The target is a beta-lactamase-inhibitor-like, PepSY-like domain-containing protein from Bacteroidota, and the sequence used here may be one domain of it. The site is a broad face of beta strands that mixes aromatic side chains with small ones, bordered by polar loops and a hydrophobic helix near the N-terminus.

Target sequence: MKKIMLLLGVFAVSFGTVNANPGSEEVDARVLGAFKKEFATAKDITWTLAPNYYQASFVYNEQHITAYYNTVGELLGLARFVSPVDLPLALQADLKKNYQSYWISNLFEAATSEGTTYYITIEDADQSVVLKSDNARDWDQYKKVKKS

The binder is a 66-residue minibinder that meets the target with two helices.

Starting design: DNDKIKRILEWLIPMAEILLRMLRRELKRQEEEGNKEEARQIRKSMRQIEEAIDEMEKMLEKLSQQ

The predicted pose of the binder on its target:
Amino acid sequence: MKKIMLLLGVFAVSFGTVNANPGSEEVDARVLGAFKKEFATAKDITWTLAPNYYQASFVYNEQHITAYYNTVGELLGLARFVSPVDLPLALQADLKKNYQSYWISNLFEAATSEGTTYYITIEDADQSVVLKSDNARDWDQYKKVKKS
Amino acid sequence: DNDKIKRILEWLIPMAEILLRMLRRELKRQEEEGNKEEARQIRKSMRQIEEAIDEMEKMLEKLSQQ
Repeated sequence: MKKIMLLLGVFAVSFGTVNANPGSEEVDARVLGAFKKEFATAKDITWTLAPNYYQASFVYNEQHITAYYNTVGELLGLARFVSPVDLPLALQADLKKNYQSYWISNLFEAATSEGTTYYITIEDADQSVVLKSDNARDWDQYKKVKKS
Repeated sequence: DNDKIKRILEWLIPMAEILLRMLRRELKRQEEEGNKEEARQIRKSMRQIEEAIDEMEKMLEKLSQQ
């Protein structure tokens, strides 16, 4: 509960959006239609409405997915939290070769019309490192955060 | 606590960056289609998200300097 409220608060402040926690009846019919066509068996669906996009957060095929639609129901992209075994094999090998002393605390895949990007957070006792991959072959350092 | 806030910011910042990439591409498409009012609204939303990312990065930096 506390994490969910913090997440929603940071999200709302960060994006300047109104989150009325709407039901499906407040979602544009074109957006809802596109969503149901692709994700018919989705569970635990939560909509967030913003001025220029709709966000759906849901569970589909045992994965937590966030989908973004424009105002007329076209899919802008997907973000999904995946496990390390779902990574392209080259990225798995790169982690094992270059970061084997770290543990993984978060991993998500973002798919857009431009391609797929991966973000992984790895940690040891002293730091947290966010790595990014746009090429599915190796990881680049995106951000490094020292632990206190 | 601060560690939980740090962890949330660590994935929320890149997720917001991905949203910016989605909107940047949508902006280009609306401009090519001549939809000036929609493009203006998208630019406004992108600016707000950029500002939010800046604030989240500042917050993460402050929490990391303790």

All structures and mutation effects described here come from computation, and none has been measured in an experiment. Each mutant is made from the best design so far and compared with it. Mutations are always in the binder, and target residues are identified as such.

## Mutant 1: middle of helix 1

The combination of W11F, P14V, E17W and I18L is predicted to be severely damaging. F11 keeps target F81 but loses target N106, and V14 keeps target F108 while giving up target Y119 and Y142. W17 trades a hydrogen bond to target Y142 for packing in the same area, and L18 shifts from target T117 toward target F108. The salt bridge from E57 to target K143 also disappears. The changes probably disturb how the helix sits on the sheet, though no single mutation can be blamed.

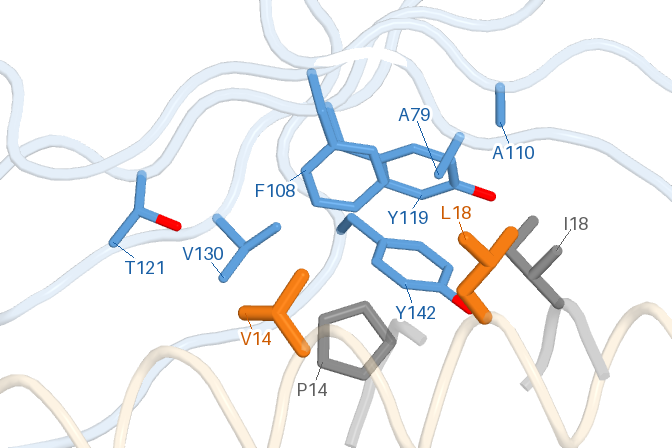
I18L and P14V near target F108, A110 and Y119, with old side chains in gray, new ones in orange and target residues in blue. The close-ups each come from a single predicted structure, whose polar contacts are dashed; the description keeps to bonds found in a majority of the models.

## Mutant 2: position 8

I8G is predicted to be tolerated, with no gain, and is not kept. In helix 1, I8 only grazes target L7, and glycine makes no lasting contact, so the side chain seems to contribute little to the interface.

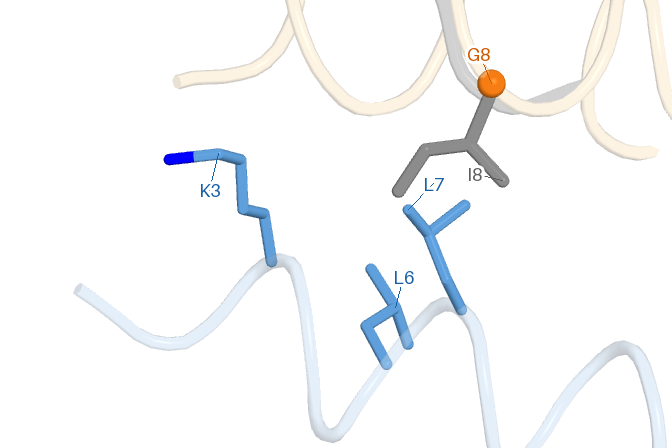
I8G beside target K3, L6 and L7.

## Mutant 3: three aromatics and a leucine

The mutant carrying E10Y, I18W, M22Y and Q41L comes out behind in the prediction. Y10 loses the hydrogen bond to target S128. W18 spreads onto target Y68 and G77, which M22 covers in the starting design and Y22 does not. On helix 2, L41 settles against target P51 and N52, while the salt bridge from R29 to target E74 is lost. The large rings may fit poorly between helix and sheet, but their effects cannot be separated.

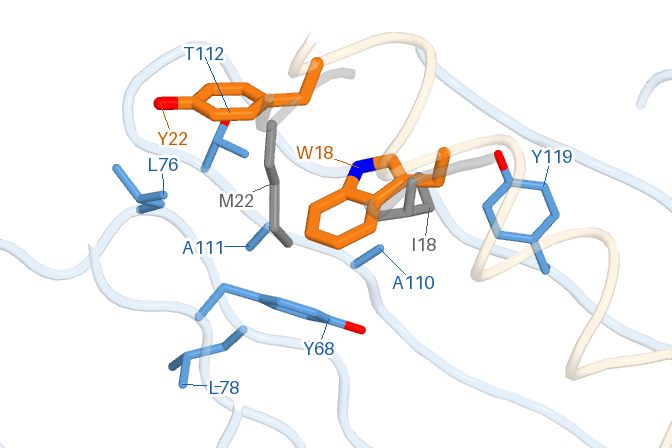
I18W and M22Y with target Y68, L76, A110, T112 and Y119.

## Mutant 4: position 18

The predicted effect of I18V is neutral, and isoleucine stays. Valine, one carbon smaller, still rests on target A110 and Y119 in the strands but no longer reaches target T117. Neither this nor the loss of the salt bridge from R21 to target D134 appears costly here.

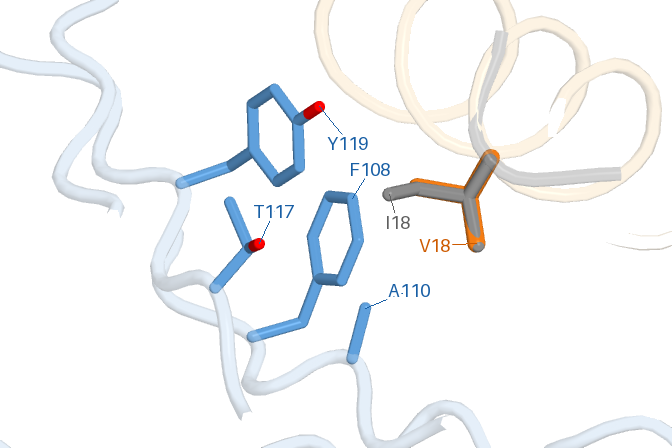
I18V among target F108, A110, T117 and Y119.

## Mutant 5: positions 9, 10, 13 and 48

Together, L9F, E10W, I13V and Q48V are computed to be strongly unfavorable. W10 lies across target S128, V130, K143 and V145 without the glutamate's hydrogen bond. Position 9 stays off the target, and the valines at 13 and 48 lose what were only faint contacts. R7 also loses its salt bridge to target E123, and L60 leaves target V145. One possible reading is that the bulky tryptophan displaces its neighbors, although the other mutations may share responsibility.

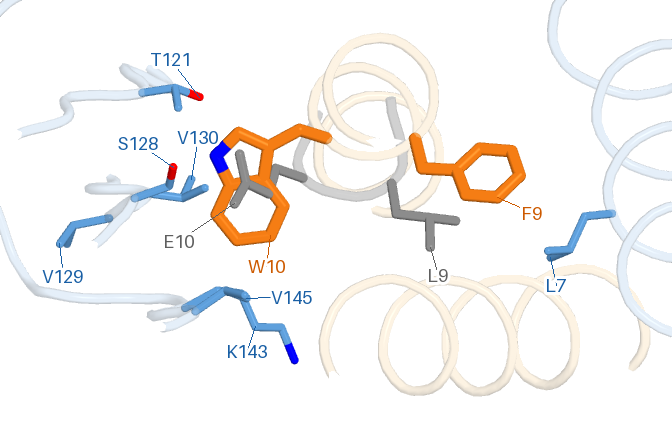
E10W and L9F with target L7, S128, V130, K143 and V145.

## Mutant 6: positions 7 and 26

R7E with E26L comes out level in the prediction and is not carried forward. Reversing the charge at 7 removes a salt bridge to target E123 but also ends a close approach to the like-charged target K147, and these effects may offset each other. L26 still touches target N70, but loses the hydrogen bond to it and the contact with target L76.

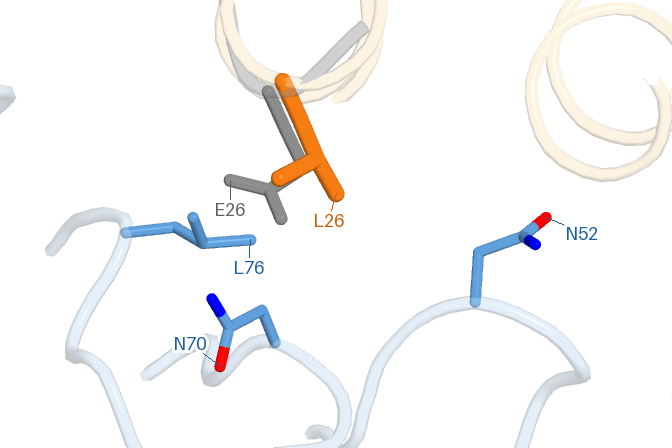
E26L near target N52, N70 and L76.

## Mutant 7: positions 22 and 42

M22I and I42L together are predicted to be advantageous, and this becomes the best design so far. I22 keeps the methionine's contacts with target Y68, L76 and T112 and drops target G77. On helix 2, L42 meets target N52 just as isoleucine does. Since no contact is gained, the contacts do not explain the improvement. A less flexible hydrophobic side chain may suit position 22, but either mutation could be responsible.

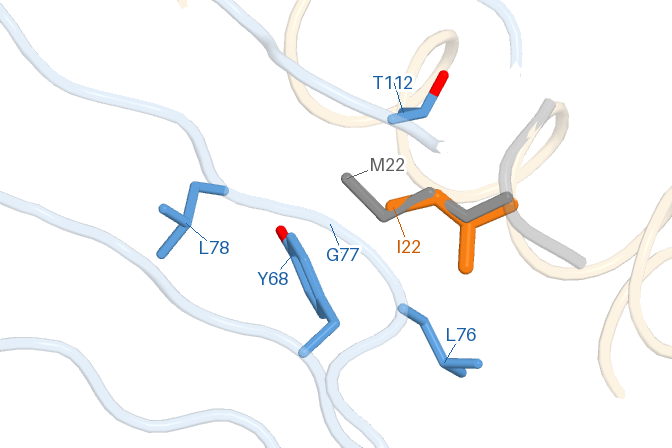
M22I against target Y68, L76, G77 and T112.

## Mutant 8: position 6

The predicted effect of K6I is positive, and it is carried forward. The lysine, early in helix 1, only brushes the target's C-terminal stretch from V145 to S148, whereas isoleucine sits steadily against target V145. R7 also gains a hydrogen bond to target S128, and P14 regains target Y142. The benefit plausibly comes from adding a hydrophobic contact while removing a positive charge near target K146 and K147.

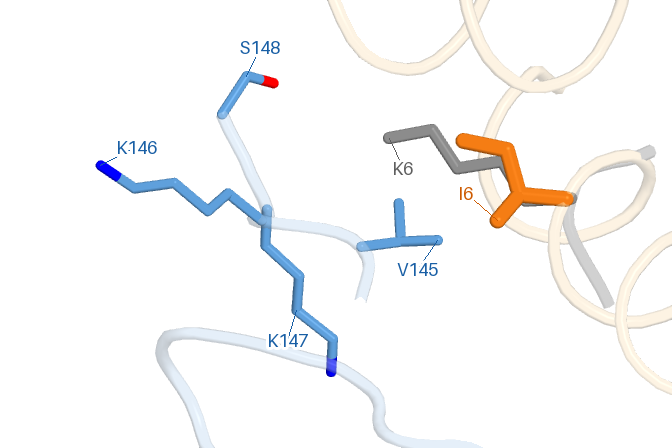
K6I alongside target V145, K146, K147 and S148.

## Mutant 9: position 11

W11V is computed to be neutral, leaving the best design so far unchanged. Tryptophan touches target L7, F81, N106 and F108, while valine keeps only target F81 and N106. The extra reach of the large ring therefore seems dispensable.

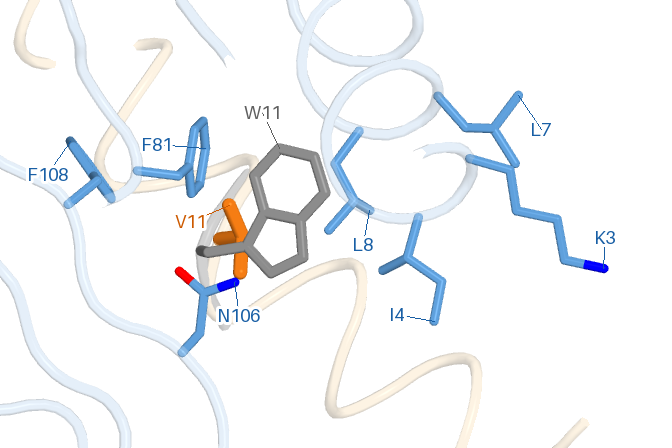
W11V with target L7, F81, N106 and F108.

## Mutant 10: positions 21 and 22

The pair R21E and I22Q is predicted to be damaging. R21 forms a hydrogen bond with target T117 and a salt bridge with target D134, and the shorter, oppositely charged glutamate finds no stable partner. Q22 stays on target L76 and T112 and adds a hydrogen bond to target E114, but loses target Y68. Both the loss of the arginine's interactions and the placing of a polar amide on a largely hydrophobic patch are plausible causes.

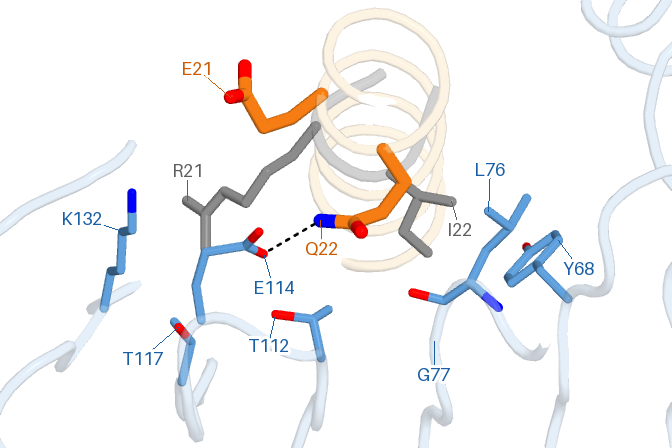
I22Q and R21E with target Y68, L76, T112, E114 and T117.

## Mutant 11: along helix 1

With D3Q, E10L, W11V and R25L, the design comes out ahead in the prediction, and all four mutations are kept. Q3 reaches target K147, where aspartate has no lasting contact. L10 gives up the hydrogen bond to target S128 and nestles among target T121, V130, K143 and V145. V11 holds target F81 and N106. L25 still leans on target E114, without the arginine's salt bridge to it or hydrogen bond to target S113.

Because W11V alone is neutral, the gain probably involves the other changes. Leucine at 10 is a reasonable candidate, since the target's valines and the carbon chain of its lysine offer a nonpolar surface, but it is not tested alone.

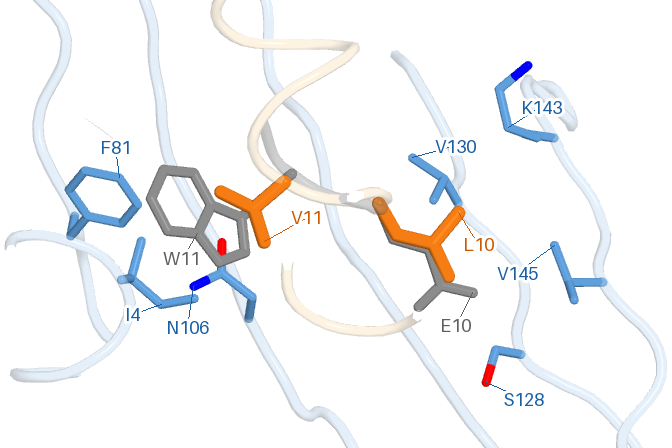
W11V and E10L with target F81, N106, V130, K143 and V145.

## Mutant 12: positions 8, 16, 18 and 21

The set I8A, A16S, I18V and R21K is predicted to be tolerated, but brings no gain and is not adopted. A8 still touches target L7, S16 loses target F11, and V18 keeps target A110 without target Y119. K21 exchanges the arginine's links to target T117 and D134 for a salt bridge to target E114. This suggests that a positive side chain at 21 can use either acidic neighbor.

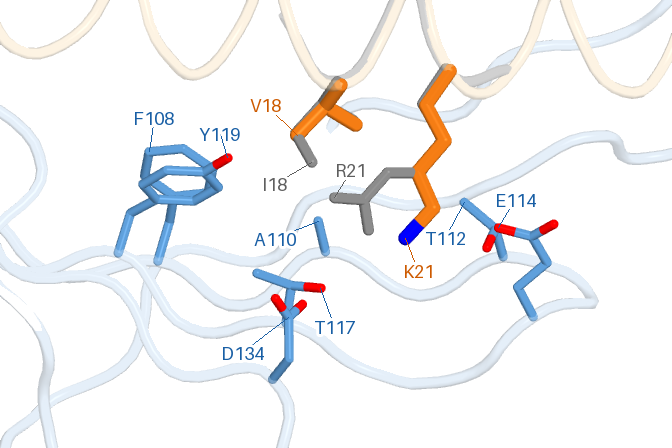
R21K and I18V near target A110, E114, T117, Y119 and D134.

## Mutant 13: positions 7, 11, 13 and 21

The predicted effect of R7N, V11M, I13W and R21S is strongly negative. Replacing the arginines removes their salt bridges to target E123 and D134, along with the hydrogen bond to target T117. M11 leaves target F81 and only skims target N106 and F108. W13 keeps target Y142 and K143 and extends onto target V130, while L10 loses target T121, V130 and K143. The tryptophan may be crowding L10 out of its patch, compounding the loss of polar contacts.

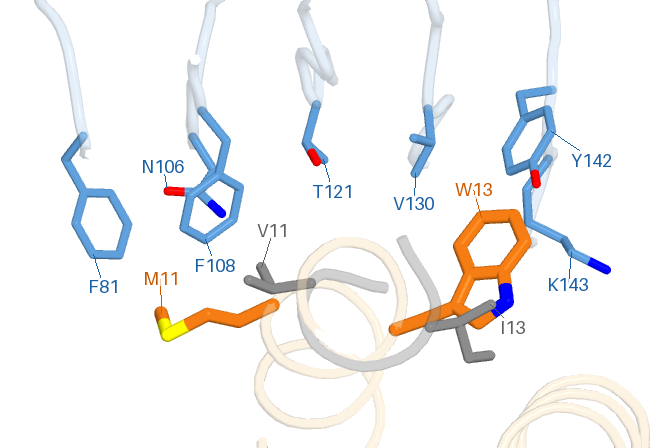
V11M and I13W with target F81, N106, V130, Y142 and K143.

## Mutant 14: positions 4, 18, 23 and 38

Combining K4D, I18V, L23I and E38T leaves the design level in the prediction, so none is kept. Position 4 has no regular partner with either residue, and position 38 stays at the fringe of target N52. I23 preserves the leucine's contact with target Y53, and V18 holds target A110 while losing target Y119. Conservative aliphatic swaps appear acceptable here.

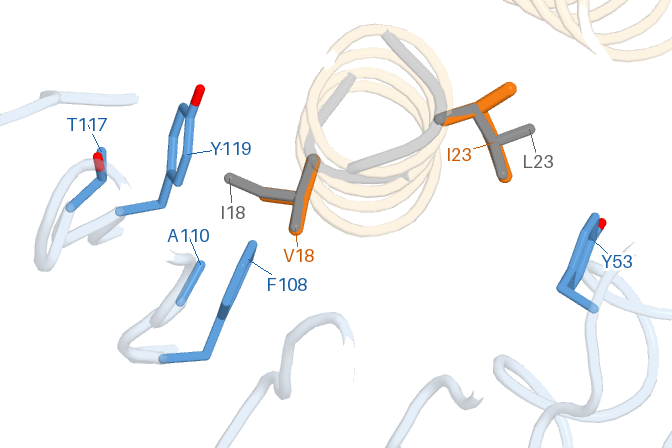
I18V and L23I with target Y53, A110 and Y119.

## Mutant 15: position 44

K44E is computed to be neutral and is not retained. Neither lysine nor glutamate at this helix 2 position engages the target, which probably explains why reversing the charge matters so little.

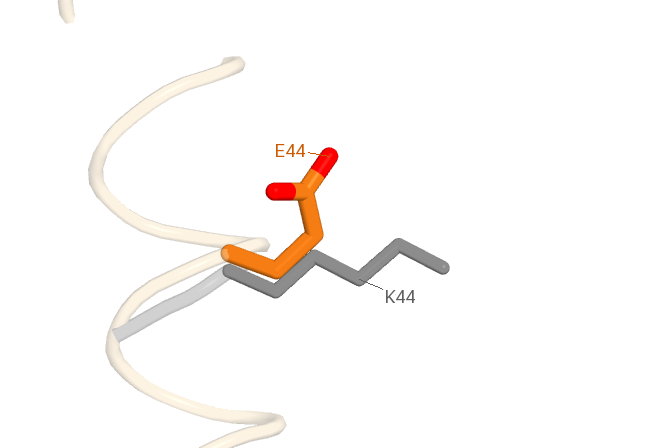
K44E, with no target residue close enough to be drawn.

## Mutant 16: positions 4, 12, 41 and 52

K4L, L12K, Q41E and A52Q are jointly predicted to be tolerated, and the best design so far stands. L4 just grazes target L6, and position 12 moves from target L7 and F11 to target V13. E41 makes a backbone hydrogen bond with target N52, while Q52 meets target F15 and hydrogen-bonds to the backbone of target G16. These rearrangements, mostly around the target's N-terminal segment, yield no net benefit.

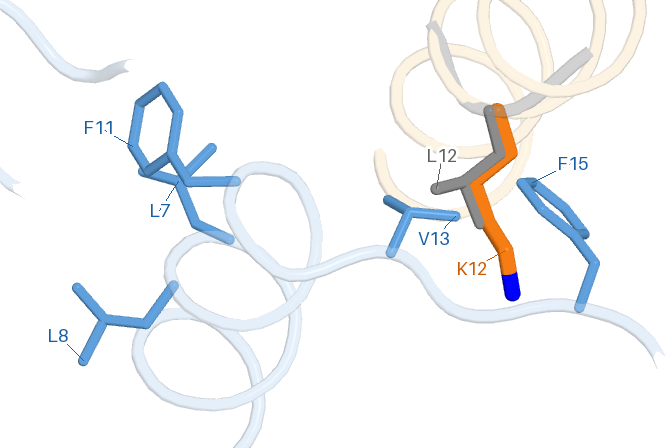
L12K near target L7, F11, V13 and F15.

## Mutant 17: two alanines

L12A with K58A comes out even in the prediction and is set aside. A12 loses target L7 and retains only a glancing contact with target F11, while position 58 is off the interface either way. The leucine's packing against the target's N-terminal helix seems to count for little.

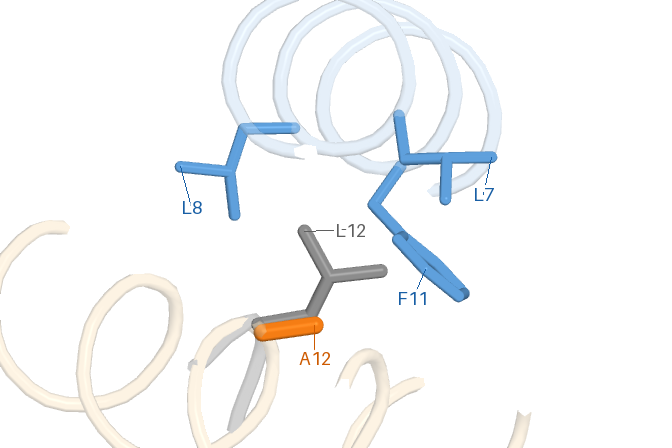
L12A beside target L7, L8 and F11.

## Mutant 18: position 18 again

I18V, now alone in the updated background, is again predicted to be tolerated without improvement, so I18 stays. Valine keeps target A110 and loses target Y119. Meanwhile, P14 picks up target Y142 and I49 picks up target F15, which may compensate.

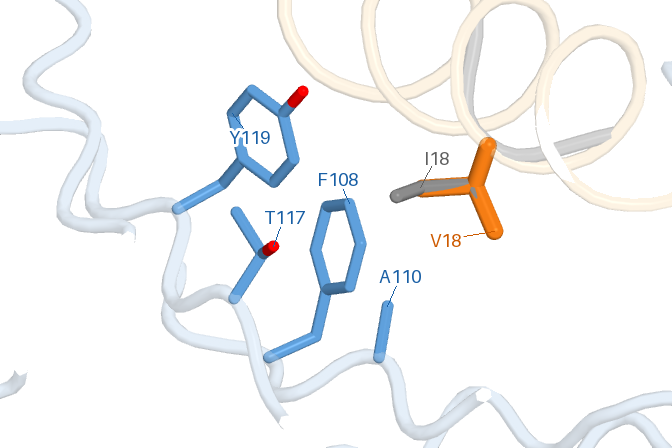
I18V with target F108, A110, T117 and Y119.

## The resulting design

The overall best design is mutant 11, which carries D3Q, K6I, E10L, W11V, M22I, R25L and I42L relative to the start. It comes out far ahead of the starting design in the prediction, and its interface is modelled with confidence.

Final design: DNQKIIRILLVLIPMAEILLRILRLELKRQEEEGNKEEARQLRKSMRQIEEAIDEMEKMLEKLSQQ

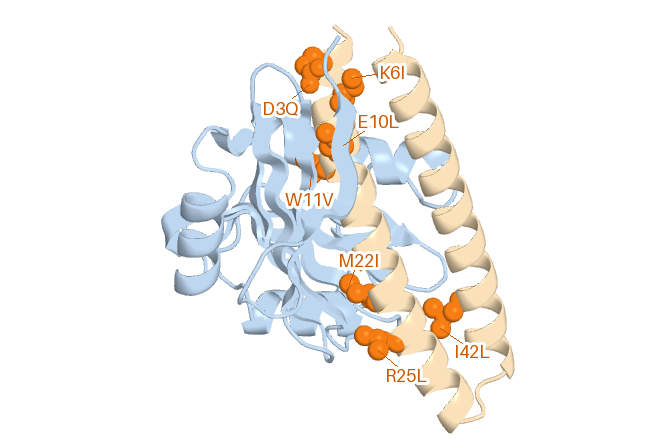
The whole final complex, with the target in pale blue, the binder in pale orange and the side chains that differ from the start as orange spheres.

## What this target wants

The predictions favor a helix that lays medium-sized aliphatic side chains along the target's sheet. At one end, I6 meets target V145, the only improvement traced to a single mutation, and L10 covers target T121, V130, K143 and V145. In the middle, valine at 11 suffices for target F81 and N106, P14 and M15 lie around target F108, and either isoleucine or valine at 18 covers target A110. Farther along, L19, I22 and L23 cover the patch formed by target Y53, Y68 and L76.

At the polar rim, the predictions favor keeping a positive residue at 21, within reach of target D134 or E114. R7, R29 and E57 pair with target E123, E74 and K143, respectively, although the bridge from R7 can be lost without a net penalty. Helix 2 adds support through L42 and S45 at target N52, and through L60 at target K143 and V145. Binder positions 4, 8, 12, 44 and 58 accept the substitutions tried, and extra contacts with the target's N-terminal segment show no predicted benefit.

The predictions disfavor designs that introduce large aromatics at 10, 13, 17, 18 or 22, replace P14 with valine, put glutamine at 22 or remove the positive charge at 21. Each of these changes is seen only alongside others, so they are best treated as cautions when choosing side chains for this surface.